Researcher: The target is a fibrinogen C-terminal domain-containing protein from Metazoa.

Target sequence: MTTDGGGWTVFQRRKDGSVDFYLNWQQYKTGFGNLNGEFWLGNDYIHRLTARTPSSLRVEIEHWDGTQIYAKYGSFSVGDESDKYRLRVGGYSGTAGDSLAWHNNWAFTTKDRDNDGHRGNCAVERTGAWWYYHCAESNLNGKYLGNIVKAGGLEWQKYKSDYQSFKASEMKLRPQNHK

Starting minibinder: QKSEKDVEMIIEGLRNPIDVAKERYEKLSPEERKAYVLELMEEFSDFLEKHGPEFSDKQLLRIIEAYLEAMAEKLQ

Predicted structure:
């Protein structure tokens, strides 16, 4: 990946709804989908990559009108499974708005493993899997709803303060000291 | 039982909703502000009901105190 000086490792991609992302803890742990299509790399692998070396995060999102926006975080890691893959992000910059600040320091939740701060299960309510609290300001592992304003899709709420489900996304990481 | 490091991470995480809320809160009318504060307290109550048993009484008091203090500092 050559965007923003290159060296990015993609760990999430959405583009066409071909892969179901409303999946269980074990599937998110080990990864699923197709590396040349839609996929999630696996929470264990994301943890190993970010624990081995201090890393940055870049999130790229495409609206149905072709507008492309991004969020970049100077620091990014997830904990191991005993820490429930807890999200750590910092150093936001970009055009999308910061829709991960809400999720910082929260555990990962799936439909079968509820670690959120909500009485119910946010993964069930938002039809996805994420670092939910009560519940979300982003939801890129949500259901692929198409061009609709409705909760439970591919959300990045800080962009327009709504539940617009986006057309495409990528989440990618790289060492902070890359060159 | 949660470690002290875990408690500090939880406290930091709970400040995030309040930090995000401040921007919206400042744009609201006085009546809307009251409703919004109640919403934030309800969300915190849900957290306490769900995760409270994971903490000792001393840890819970620290968490509650930190949340209320952040609310008072940022949402006047």
């Amino acid at each position: 990946m050559t965007t923003d000086g290159g060296g990015w490792t993609v760990f999430q991609r959405r583009k066409d709804g071909s892969v179901d992302f409303y999946l269980n803890w074990q599937q998110y742990k080990t990864g699923f989908g197709n590396l040349n299509g839609e996929f999630w790399l696996g929470n264990d692998y994301i943890h190993r990559l970010t624990a081995r070396t201090p890393s940055s995060l870049r999130v790229e999102i495409e609206h149905w009108d072709g507008t492309q926006i991004y969020a970049k975080y100077g620091s990014f890691s997830v904990g191991d499974e005993s820490d429930k893959y807890r999200l750590r992000v910092g150093g936001y910059s970009g055009t999308a708005g910061d829709s991960l600040a809400w999720h910082n320091n929260w555990a990962f939740t799936t439909k079968d493993r509820d670690n959120d701060g909500h009485r119910g299960n946010c993964a069930v309510e938002r039809t996805g899997a994420w670092w939910y609290y009560h519940c979300a300001e982003s939801n890129l592992n949500g259901k692929y709803l198409g061009n609709i304003v409705k909760a439970g899709g591919l959300e990045w709420q800080k962009y327009k303060s709504d539940y617009q489900s986006f057309k495409a996304s990528e989440m990618k990481l790289r060492p902070q000291n890359h060159k | 039982q949660k470690s002290e490091k875990d408690v500090e991470m939880i406290i930091e995480g709970l400040r995030n909703p309040i930090d995000v809320a401040k921007e919206r809160y400042e744009k609201l009318s006085p009546e809307e502000r009251k409703a919004y504060v109640l919403e934030l307290m309800e969300e915190f109550s849900d957290f306490l009901e769900k995760h409270g048993p994971e903490f000792s009484d001393k840890q819970l008091l620290r968490i509650i105190e930190a949340y209320l203090e952040a609310m008072a500092e940022k949402l006047q």

All structures and outcomes here are computed predictions about the interface, not measurements.

What does N16→L do to the binder?

Modeller: It is expected to hurt. Binder N16 hydrogen-bonds to the backbone of target A101 and N104 and rests against A101 and W102. Leucine's side chain cannot form those bonds, and the variant has no reliable binding position. A larger, nonpolar group probably suits this spot poorly.

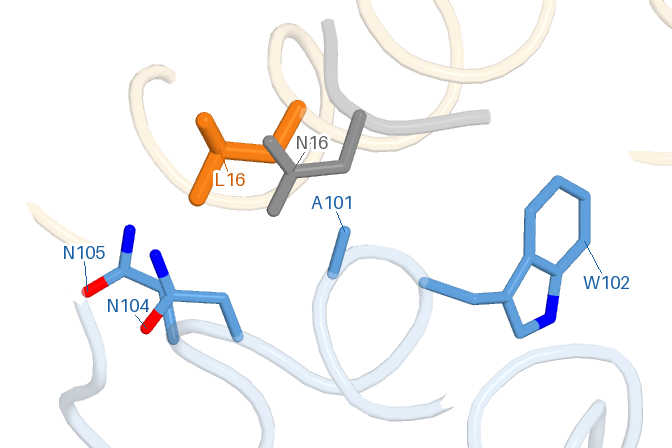
N16→L near target A101, W102 and N104, with the old side chain gray, the new one orange and target residues blue. Dashes in these pictures mark polar contacts in a single prediction; the description keeps to bonds found in a majority of the models.

Researcher: What about K50→R, in the binder's second helix?

Modeller: The modelled interface deteriorates sharply. K50 forms salt bridges with target D114 and D116 and a hydrogen bond to the H118 backbone. Arginine keeps the charge, yet the complex becomes uncertain, suggesting that this loop needs lysine's compact tip too.

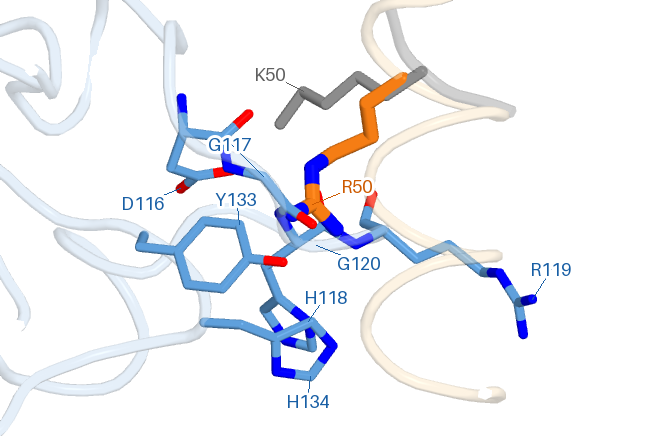
K50→R, overlaid on the earlier pose, near target D116, H118 and R119.

Researcher: And E43→I together with F47→Q?

Modeller: The pair is predicted to destabilize the complex. Binder E43 lies against target H134, and F47 against W106 and Y133. The variant cannot be placed with confidence. Losing an aromatic ring among aromatic neighbours could explain that, but the two effects cannot be separated.

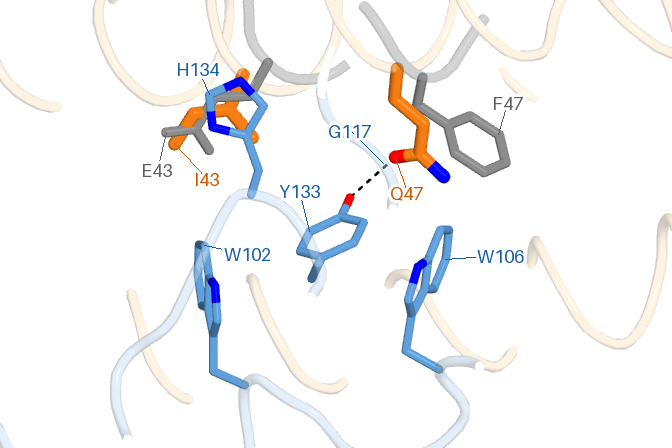
E43→I and F47→Q near target W106, Y133 and H134.

Researcher: How does E43→M fare alone?

Modeller: The modelled interface improves. Methionine keeps the contact with target H134 and also reaches W102, although binder F47 loses touch with Y133. A flexible, nonpolar chain plausibly fits between these rings better than a charged one. This becomes the working design.

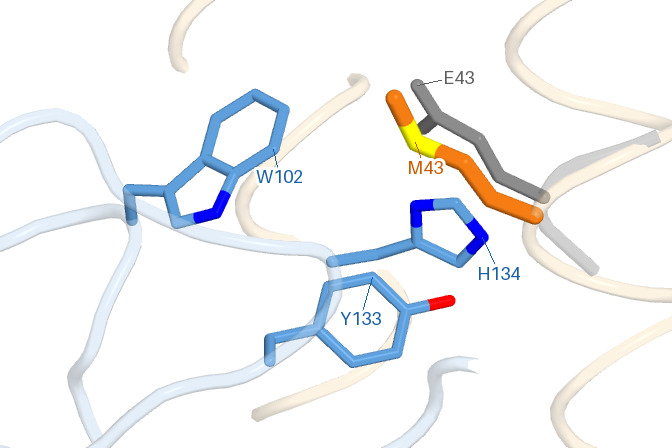
E43→M near target W102, Y133 and H134.

Researcher: What if that design takes L14→I and K50→R?

Modeller: They are expected to hurt badly. L14, in the binder's first helix, sits against target W106 and Y133, while K50 holds the acidic loop. No dependable arrangement emerges. Since K50→R was already very damaging alone, this says little about isoleucine.

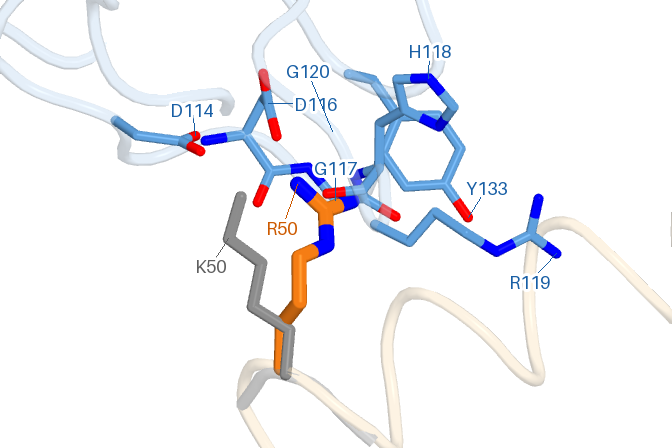
K50→R, overlaid on the earlier pose, near target D114, D116 and H118.

Researcher: And K50→T?

Modeller: It is predicted to destabilize the complex severely. Threonine is uncharged and probably too short to replace lysine's bonds to target D114, D116 and H118. The binder's placement is again uncertain.

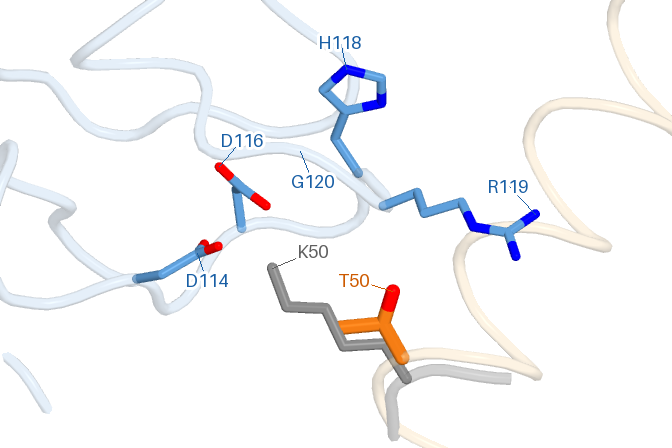
K50→T near target D114, D116 and H118.

Researcher: What happens with D46→E and F47→L?

Modeller: The modelled interface deteriorates greatly. Binder D46 forms a salt bridge with target R119 and a hydrogen bond with H134, and F47 leans on W106. The variant has no trustworthy pose. Glutamate's extra length could misalign the polar bonds, or leucine could cover the tryptophan poorly.

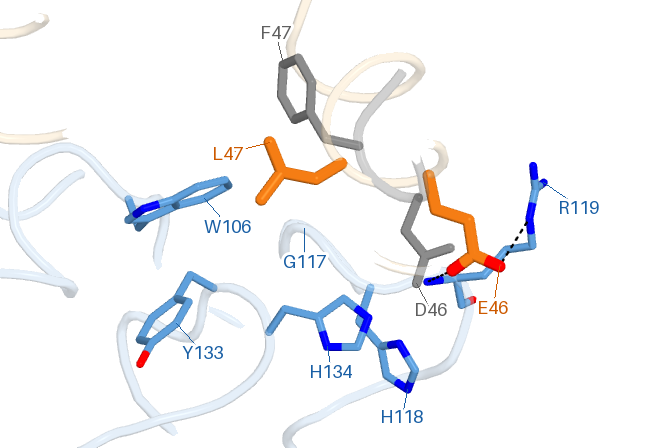
D46→E and F47→L near target W106, R119 and H134.

Researcher: The next step pairs P17→V with L60→R.

Modeller: That is predicted to stabilize the complex substantially. Binder P17 touches target W102 and Y133, and valine adds W106. Binder E12 now meets target N105, E23 forms a salt bridge with K158, and F47 gains a backbone hydrogen bond with G117. In exchange, binder G13 loses its bond to W106 and N16 lets go of A101.

Valine may fill the aromatic patch better while restoring the backbone NH that proline denies a helix. Position 60, in the third helix, has no lasting target contact before or after, but its contribution isn't isolated. Both substitutions join the working design.

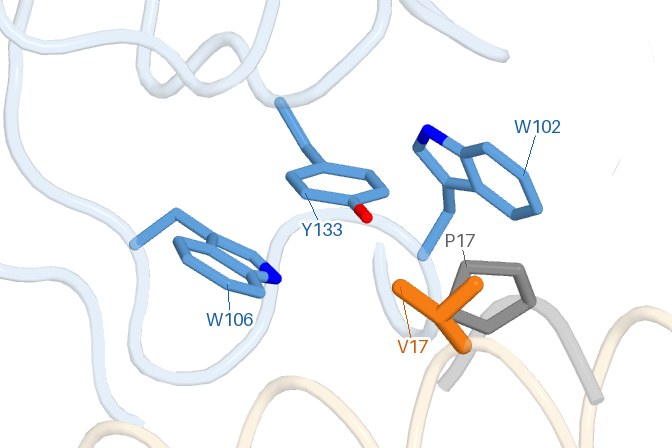
P17→V near target W102, W106 and Y133.

Researcher: Then V17→M?

Modeller: It is expected to hurt considerably. Methionine still touches target W102 and Y133 but misses W106, as proline did. The site seems to favor a compact, branched side chain that meets all three rings.

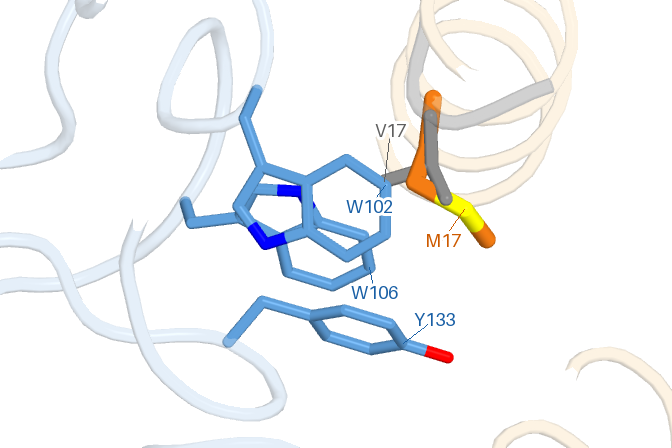
V17→M near target W102, W106 and Y133.

Researcher: What about M9→N with M41→F?

Modeller: The modelled interface improves. Binder M9 lies against target R86 and R88. Asparagine keeps the R86 contact and hydrogen-bonds to R88, and a backbone bond forms with N105. Binder G13 regains its bond to W106, and N16 settles against N104. A polar amide plausibly suits the arginines better, though position 41, with no steady target contact either way, may contribute indirectly. Both are carried forward.

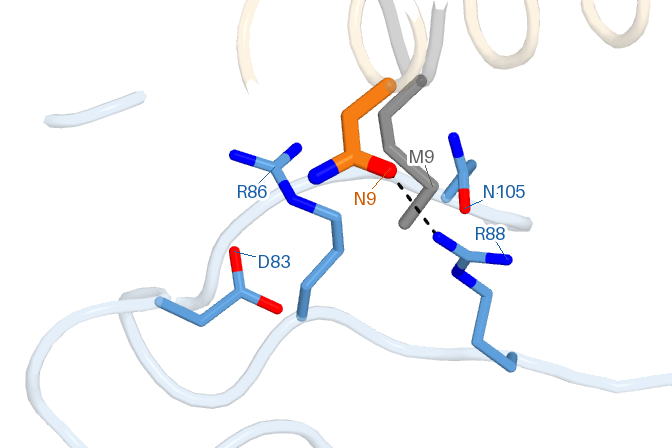
M9→N near target R86, R88 and N105.

Researcher: And M43→I with F47→A?

Modeller: Together they are predicted to destabilize the complex markedly. Isoleucine keeps target H134 but trades W102 for Y133. Alanine retains G117 and Y133 but loses W106. Binder G13 and L14 also lose W106, and N16 no longer rests against N104. Weaker coverage of both tryptophans is a likely cause, though neither substitution can be singled out.

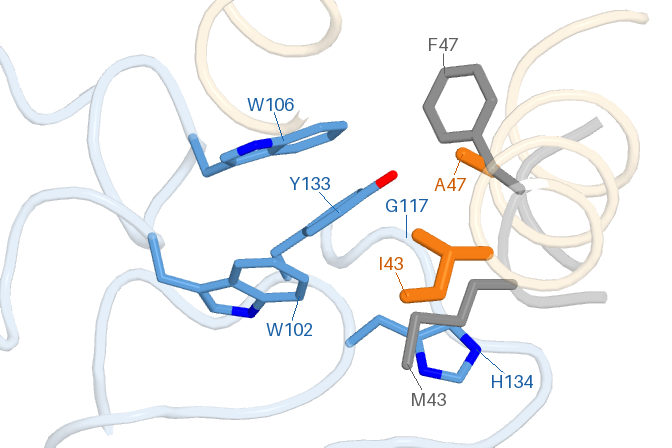
M43→I and F47→A near target W102, W106, Y133 and H134.

Researcher: What does N16→S do?

Modeller: The modelled interface holds about level, so N16 stays. Serine gives up the bond to target N104 and only grazes it and A101. Binder N9 loses its bond to N105, while K50 gains one to the D116 backbone. Asparagine's bond thus looks dispensable here, and leucine's earlier trouble may reflect its bulk or nonpolar character.

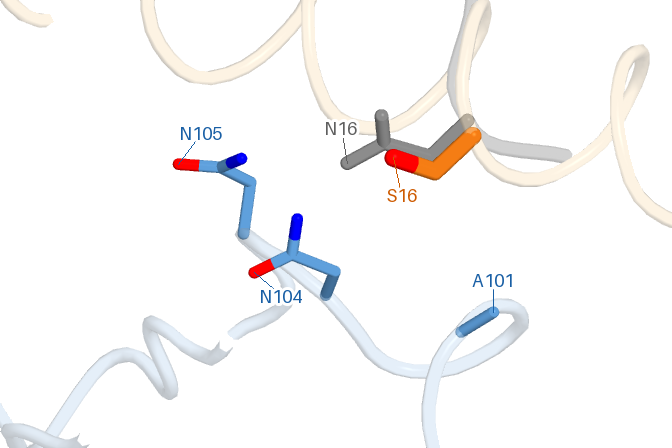
N16→S near target A101 and N104.

Researcher: How about E12→Q and V17→W?

Modeller: They are expected to hurt a great deal. Glutamine only brushes target N105, where glutamate made firm contact. Tryptophan touches W102 and Y133 but misses W106. Binder N9 loses R86 and N105, and G13 its bond to W106. That fits a size limit at position 17, although glutamine may share the blame.

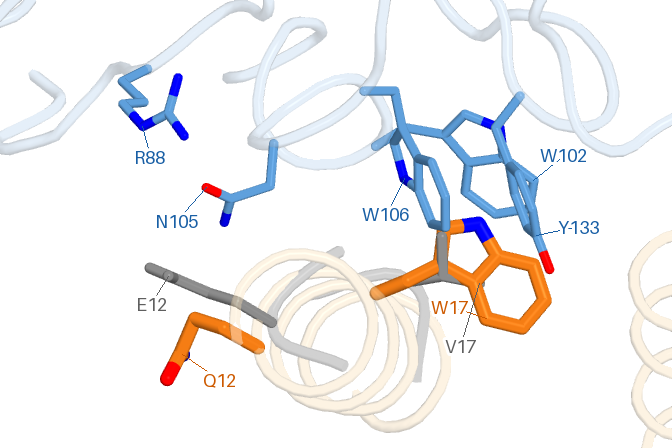
E12→Q and V17→W near target W102, N105, W106 and Y133.

Researcher: And G13→E?

Modeller: The modelled interface deteriorates steeply. Binder G13 makes a backbone hydrogen bond to target W106. Glutamate instead forms a salt bridge with R86 and presses against N105 and W106, while binder N16 regains a bond to A101. But binder N9 loses R86, R88 and N105. Glycine probably lets the helix approach closely, and a new salt bridge doesn't make up for disturbing that fit.

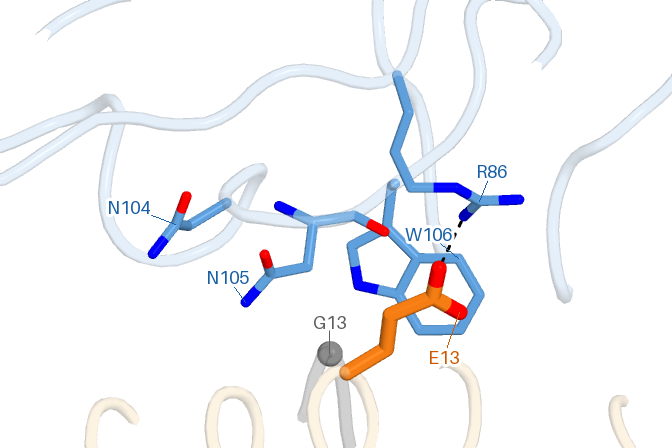
G13→E near target R86, N105 and W106.

Researcher: What follows from V37→K and S45→G?

Modeller: They are expected to make little difference and aren't kept. Both lie in the binder's second helix, and neither position engages the target consistently, before or after.

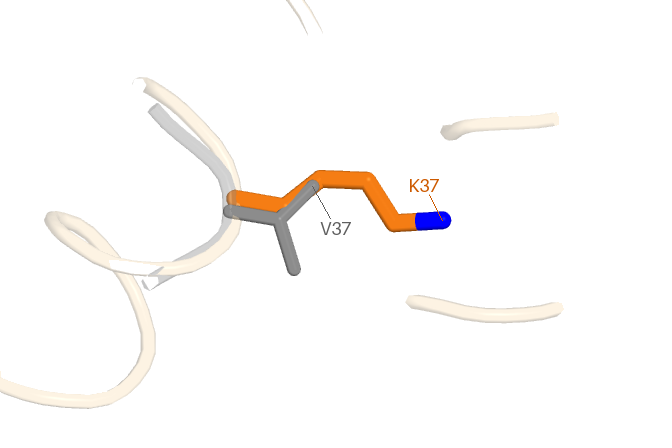
V37→K, with no target residue close enough to draw.

Researcher: And K22→R with Y67→F?

Modeller: The predicted stability of the complex is essentially unchanged, as is the working design. These are conservative substitutions in the first and third helices, and neither old nor new residues hold a target contact.

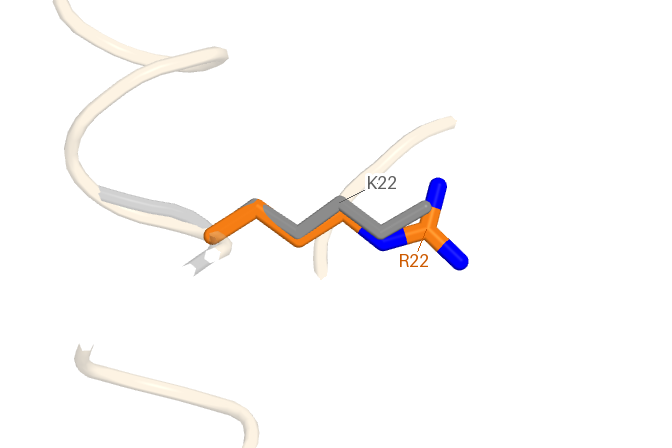
K22→R, with no target residue near enough to show.

Researcher: What about F47→L with K50→E?

Modeller: This is predicted to destabilize the complex strongly. Binder F47 contacts target W106, G117 and Y133, while K50 bridges D114 and D116 and bonds to the backbone of H118 and G120. The variant has no credible placement. Glutamate would face two like charges, a likely cause, though losing the ring may add to it.

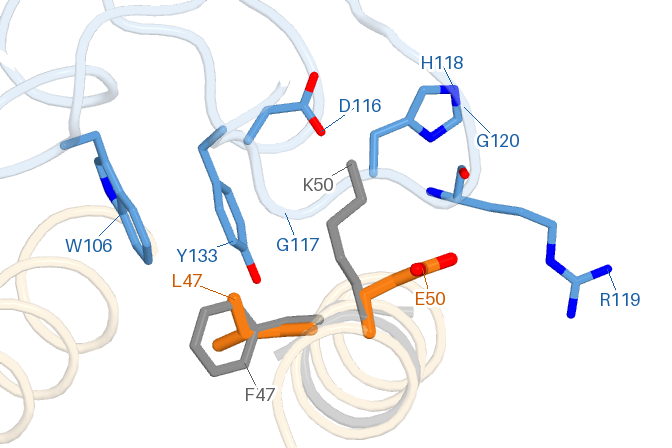
K50→E and F47→L, overlaid on the earlier pose, near target W106, D116 and Y133.

Researcher: Which design comes out best overall?

Modeller: The one carrying M9→N, P17→V, M41→F, E43→M and L60→R. Its interface is confidently modelled, and it is predicted to be far better than the start.

Final sequence: QKSEKDVENIIEGLRNVIDVAKERYEKLSPEERKAYVLELFEMFSDFLEKHGPEFSDKQRLRIIEAYLEAMAEKLQ

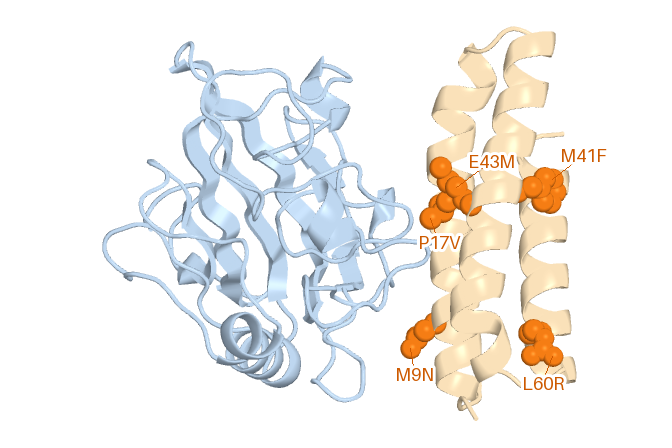
The final complex, with the target pale blue, the binder pale orange and the changed side chains as orange spheres.

Researcher: What does this target want from a binder?

Modeller: The predictions favor well-fitted nonpolar side chains on the target's W102, W106, Y133 and H134. The binder supplies L14, a compact valine at 17, a flexible methionine at 43 and F47. Every variant lacking F47 fares worse, though always alongside another substitution.

Around that patch, they favor lysine specifically at binder position 50, for target D114, D116 and the nearby backbone, and glycine at 13 for a close approach to W106. Position 16 accepts a small polar residue. Binder N9 by target R88, D46 by H134, E49 by R119 and E23 by K158 add polar contacts, though none is tested alone.

They argue against replacing K50, even with arginine, and against long or bulky residues at 17, leucine at 16, and glutamate at 13, where a salt bridge comes at the cost of the surrounding fit.